# Nanobody design against a Bacillota MGMT family protein

Target, an MGMT family protein from Bacillota (possibly a single domain): MTSFQKIVYEATKRIPFGKVATYQDIATMIGMPKAVRAVGNALHNNPEMITIPCHRIVNSRGGLARNFGFNGLNGQKALLENEGIVVKDYRVNLSVYRALTL

Starting nanobody (VHH): EVQLVESGGGLVQAGGSLRLFCAASGFTVSEYDMAWLRQAPGKRREWVALILRKGTPVYADSVKDRFTISRDNAKNTVSLQMNSLKPEDTAIYFCARLREGEIDLWGQGTQVTVSS

Backbone model:
Amino acid sequence: MTSFQKIVYEATKRIPFGKVATYQDIATMIGMPKAVRAVGNALHNNPEMITIPCHRIVNSRGGLARNFGFNGLNGQKALLENEGIVVKDYRVNLSVYRALTL
Amino acid sequence: EVQLVESGGGLVQAGGSLRLFCAASGFTVSEYDMAWLRQAPGKRREWVALILRKGTPVYADSVKDRFTISRDNAKNTVSLQMNSLKPEDTAIYFCARLREGEIDLWGQGTQVTVSS
């Protein structure tokens, strides 16, 4: 696990239960706001799915990850809904569920 | 005292089936997200399957369509039916209880060995 991956995973753990963050939010939080693609790659390689709650990370439109490692879109949807987050058409309303501070 | 006790592990030939059981005491399984994880020698532990409080199962892609997690509320147990077993499924399997997405109780584990 690289130092970059560790920083991304620690930032991801700070997303509260019942809230979401965007890939851009994580990139900004770790001090590397231009590294959005690299953040996405690190989260795709997450060695401890669920423990590192990458299911709480969505794209800039609130969209879920097609390649999520626990049953794709439906798995991420189920995990988010279990936290009380409303998911419609595989999208989350960021104005309601986006974490205000990380 | 709260605890989880796994059972049902053993030696099986590739292509075979096993059913694992997790008996819970001191709490009600239906009030928690419950999970199976596994750890092969020299490897990090990995999530296998979850059964969410509402009863929805979620599976790792590597076991989808081969494994089934279920819950028996009357017996206060969680089980894992494992079909079409492969040598790469060889591991110690652990039952876990989750609170807000974090494991707060582990079982001791049960060994599953799949011979080629």

The site spans target loop residues, including F17, M49, I50, F70 and N71, and a helix carrying A78, L79 and N82. At the start, the binder's framework and CDR2 cover I50 and F70, CDR1 and CDR2 meet the helix, and CDR3 reaches F17. Numbering runs sequentially along each chain and follows no antibody scheme.

All structures and outcomes here are computed, with no experimental confirmation. Each trial changes the parent sequence, meaning the best design so far, and is compared with it.

## 1. G101T

Binder G101, in CDR3, only grazes target F17 and I50. Threonine here gives a predicted gain, and G101T enters the parent sequence. T101 packs against target I50 and hydrogen-bonds to R56, so its methyl and hydroxyl probably use space that glycine leaves empty.

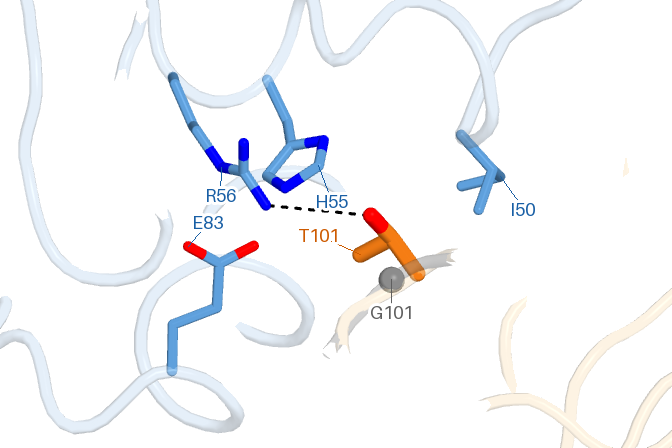
G101T near target I50, H55, R56 and E83, with the old residue gray, the new one orange and target residues blue. Each close-up shows one of several predicted models, with close polar atoms joined by dashes; the text follows the consensus of the predictions, so the two can differ.

## 2. E100W

Binder E100, also in CDR3, lies against target F17. With tryptophan, computed binding goes down, so glutamate stays. W100 still touches F17, but binder R53 loses a hydrogen bond to the target N82 backbone. The bulky ring may shift the binder without adding a new partner.

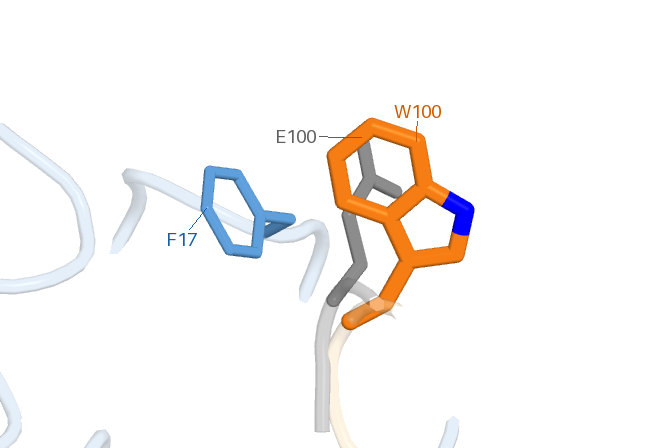
E100W beside target F17.

## 3. V58L

In CDR2, binder V58 rests on target F70. The leucine variant ranks better and becomes the parent sequence. L58 contacts target N71 and L79 instead, while binder D61 loses its hydrogen bond to the N71 backbone. Reaching the nonpolar L79 plausibly outweighs that loss.

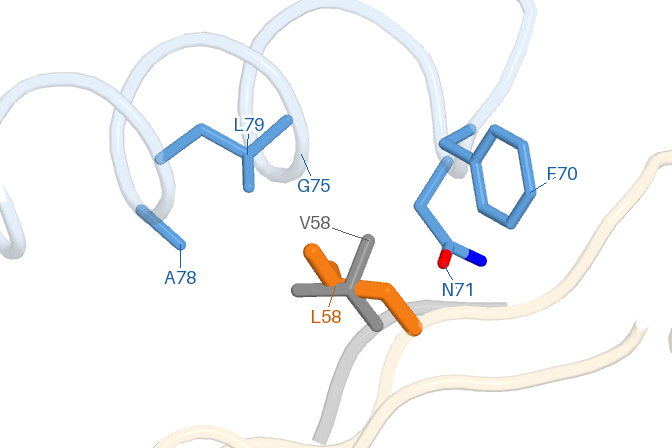
V58L among target F70, N71, G75, A78 and L79.

## 4. L58I

Binder L58, which touches target N71 and L79, becomes its isomer isoleucine. The variant is inferior by the score and is dropped. I58 keeps L79 and trades N71 for F70, and binder W47 picks up target E48. Branching next to the backbone, as in valine, may fit this spot less well.

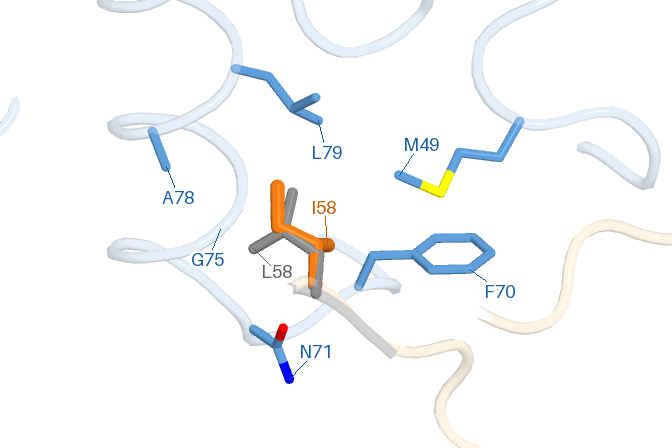
L58I with target M49, F70, N71 and L79.

## 5. D33E

Binder D33, in CDR1, hydrogen-bonds to target N82. Lengthening it to glutamate brings a predicted loss, and aspartate remains. E33 keeps the bond and also packs against N82, but binder L50 loses contact with target F70. The extra methylene may nudge the neighboring surfaces apart.

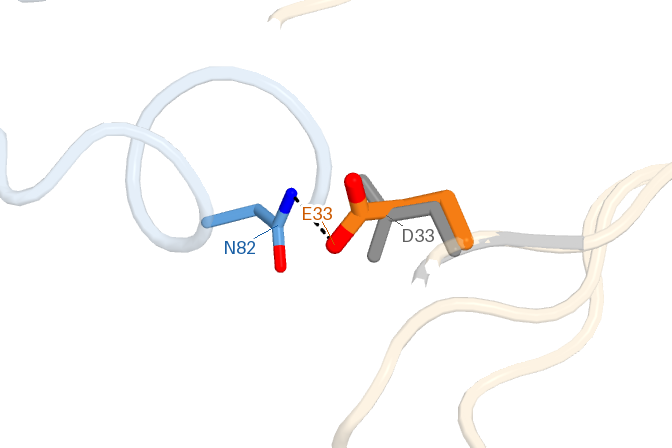
D33E next to target N82.

## 6. L58F/T101M

Binder L58 contacts target N71 and L79, and binder T101 hydrogen-bonds to R56. With both changed, the design is more likely to bind, by the model, and the pair is carried forward.

F58 touches target M49, F70, N71, G75 and L79, while M101 gives up the hydrogen bond and only brushes its surroundings. Binder W47 now packs on target M49, L52 on L79, and L98 on I50. In exchange, W47 loses hydrogen bonds to the M49 backbone and T51, and binder L50 leaves I50. A ring filling this largely nonpolar pocket is a plausible explanation, but neither change is tested alone.

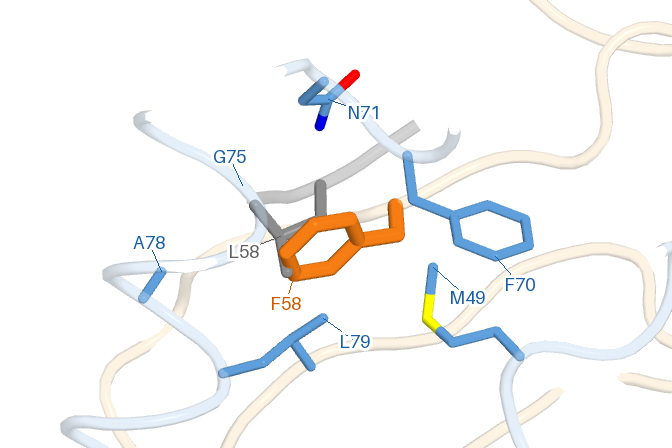
L58F among target M49, F70, N71, G75 and L79.

## 7. F58T

Threonine replaces binder F58, the ring lying between target M49, F70, N71, G75 and L79. The predicted loss is large, and F58 stays. The model cannot place this variant reliably, so its contacts are unknown. A small polar side chain probably leaves the pocket underfilled.

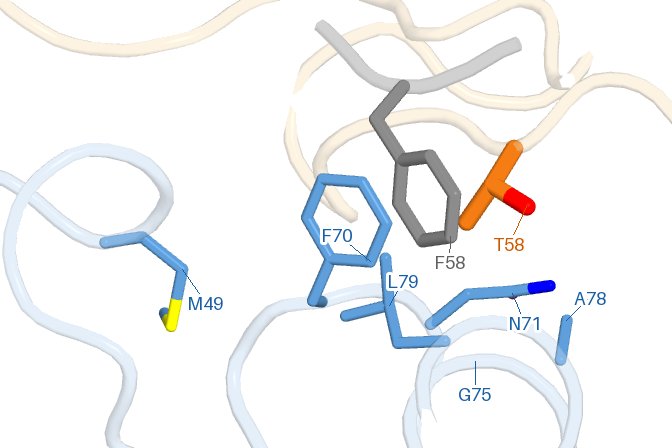
F58T with target M49, F70, N71 and L79.

## 8. F58M/M101I

This trial changes binder F58, in its pocket, and M101, which lightly touches target residues including I50, R56 and E83. The variant ranks far worse and is discarded.

M58 keeps target F70, G75 and L79 but misses M49 and N71, and I101 packs against P53 and H55. Binder Y59 gains a backbone hydrogen bond to N71, but L52 loses target L79, and both L98 and I103 lose I50. Thinner nonpolar packing may explain the result, though either change could be responsible.

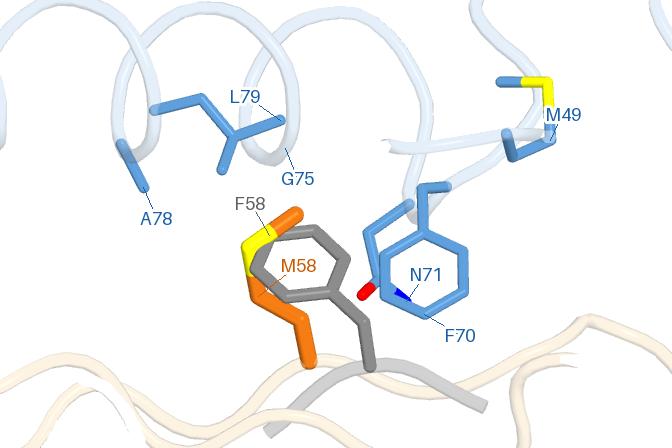
F58M with target M49, F70, G75 and L79.

## 9. L52W/F58M

Binder L52, in CDR2, sits on target A78, L79 and N82, sharing L79 with binder F58. When both change, computed binding drops sharply, and neither change is kept. No dependable binding mode emerges. Tryptophan may crowd the helix while methionine fills the pocket poorly, but their effects cannot be separated.

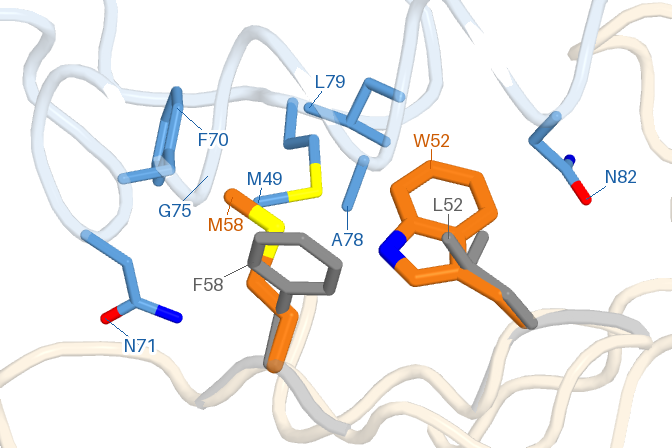
L52W/F58M laid onto the earlier design's pose, near target F70, A78, L79 and N82.

## 10. L52T

Binder L52 alone changes, at its contact with target A78, L79 and N82. Threonine is far inferior by the score, so leucine remains. The predicted complex is too uncertain to interpret. A shorter, more polar residue presumably fails to cover the nonpolar face of the helix.

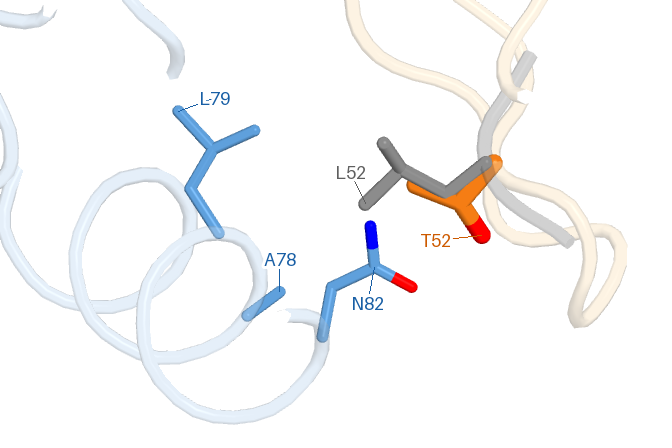
L52T facing target A78, L79 and N82.

## 11. E100I/I103G

In CDR3, binder E100 touches target F17 and binder I103 touches I50. The double variant is much less likely to bind, by the model, and is set aside. It has no trustworthy pose. Glycine removes a nonpolar side chain and may loosen the loop, but isoleucine at 100 could also be at fault.

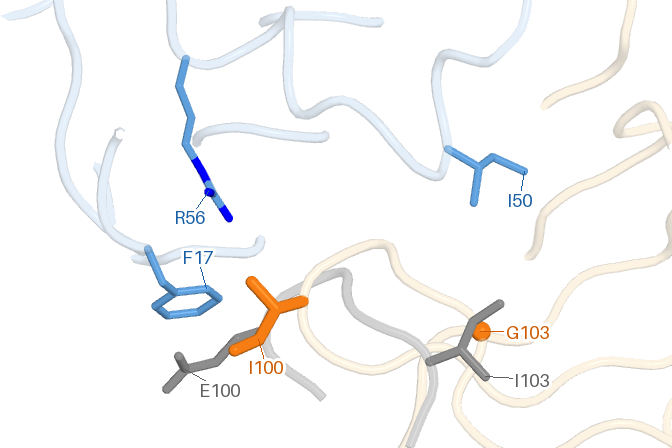
E100I/I103G near target F17, I50 and R56.

## 12. A35V/I103T

Binder A35, in CDR1, barely reaches target I50, while I103 packs against it. The variant ranks about the same, and the parent sequence is unchanged. T103 has no consistent target contact, but V35 and binder L50 now both meet I50. Packing gained on one side may offset packing lost on the other.

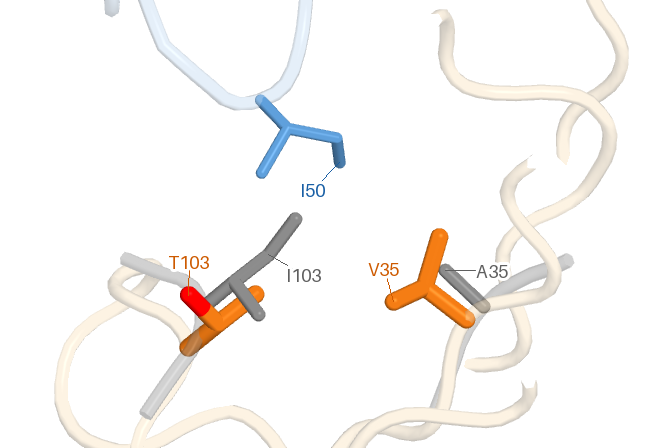
A35V/I103T around target I50.

## 13. F58S

Serine replaces binder F58 in the pocket between target M49, F70 and L79. Computed binding falls steeply, and phenylalanine is retained. The model settles on no clear arrangement. Like threonine, serine is probably too small and polar for this space.

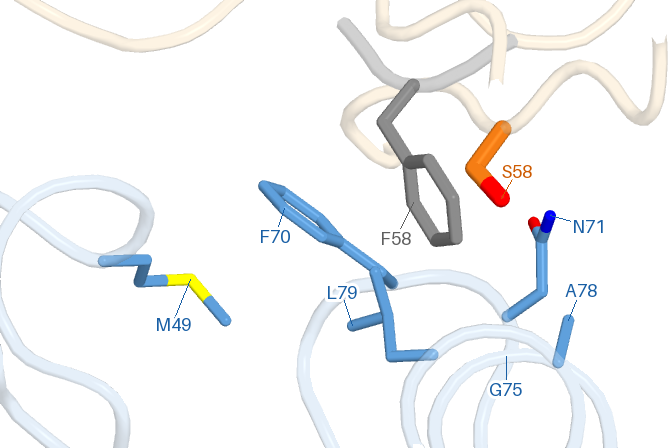
F58S with target M49, F70, N71 and L79.

## 14. F58H

Histidine puts a different ring in place of binder F58, which spans target M49, F70 and L79. The result is a large predicted loss with no reliable pose, and the change is dropped. Aromaticity alone seems insufficient, perhaps because histidine is smaller and its polar nitrogens are costly to bury.

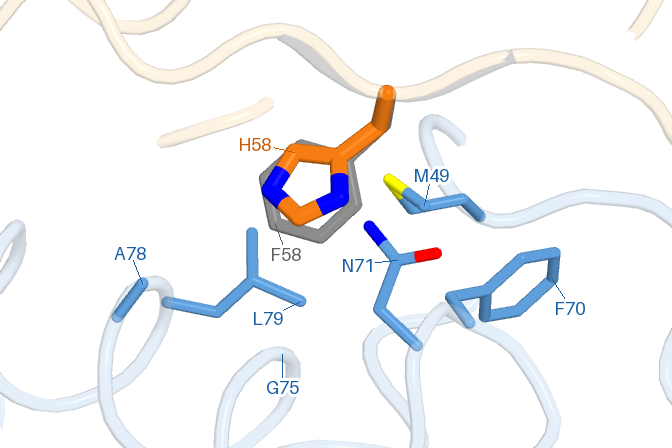
F58H laid onto the earlier design's pose, among target M49, F70, N71 and L79.

## 15. E100R

Binder E100, against target F17, switches from negative to positive charge. Arginine is superior by the score and joins the parent sequence. R100 also packs on F17, so the contacts do not explain the gain. A cation–π interaction with the ring is one possibility, unavailable to glutamate, tryptophan or isoleucine.

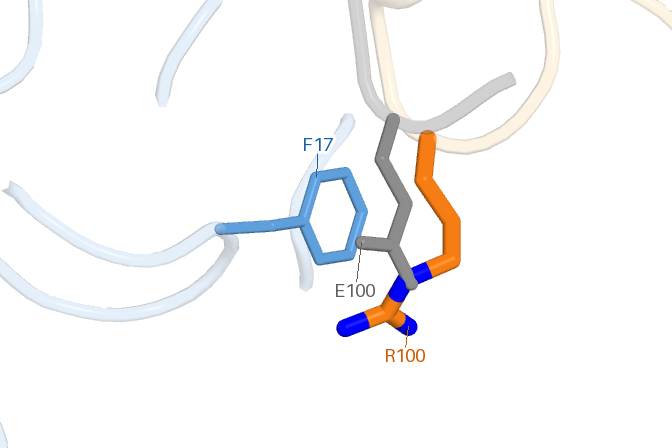
E100R beside target F17.

## 16. L98F

Binder L98, in CDR3, packs against target I50. Phenylalanine ranks far worse, and leucine stays. F98 still touches I50, but binder W47 loses target M49, and F58 loses both M49 and N71. The larger ring probably pushes these neighbors out of position.

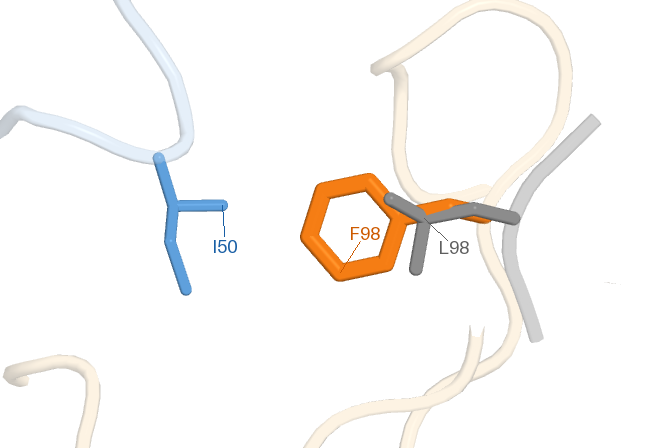
L98F against target I50.

## Final design and what the target wants

The best design comes from trial 15 and carries V58F/E100R/G101M relative to the start. It ranks far better than the starting nanobody, and its predicted interface is confident.

Final sequence: EVQLVESGGGLVQAGGSLRLFCAASGFTVSEYDMAWLRQAPGKRREWVALILRKGTPFYADSVKDRFTISRDNAKNTVSLQMNSLKPEDTAIYFCARLRRMEIDLWGQGTQVTVSS

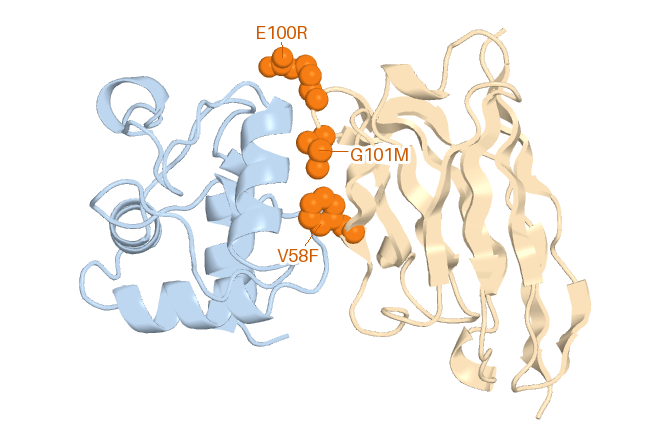
The final complex, with the target pale blue, the binder pale orange and side chains that differ from the start as orange spheres.

The predictions favor a nonpolar core built around CDR2. Binder position 58 does best with phenylalanine, a large hydrophobic ring spanning target M49, F70, N71, G75 and L79. Leucine at binder 52 covers the adjacent helix at A78, L79 and N82. Binder W47, L98 and I103 surround target I50, where 98 prefers leucine to a ring. Threonine at 103 is tolerated alongside A35V.

At the edge, the model prefers the short D33 for hydrogen bonding to target N82, whose backbone also bonds to binder R53. Arginine is favored at binder 100, against target F17. Position 101 appears to benefit from a side chain, and the final methionine packs on target F17 and E83, although its own contribution is not isolated.

The predictions argue against small or polar residues at 58, threonine at 52, and added bulk such as glutamate at 33, phenylalanine at 98 or tryptophan at 100. A larger side chain can keep its own contact while costing others elsewhere in the interface.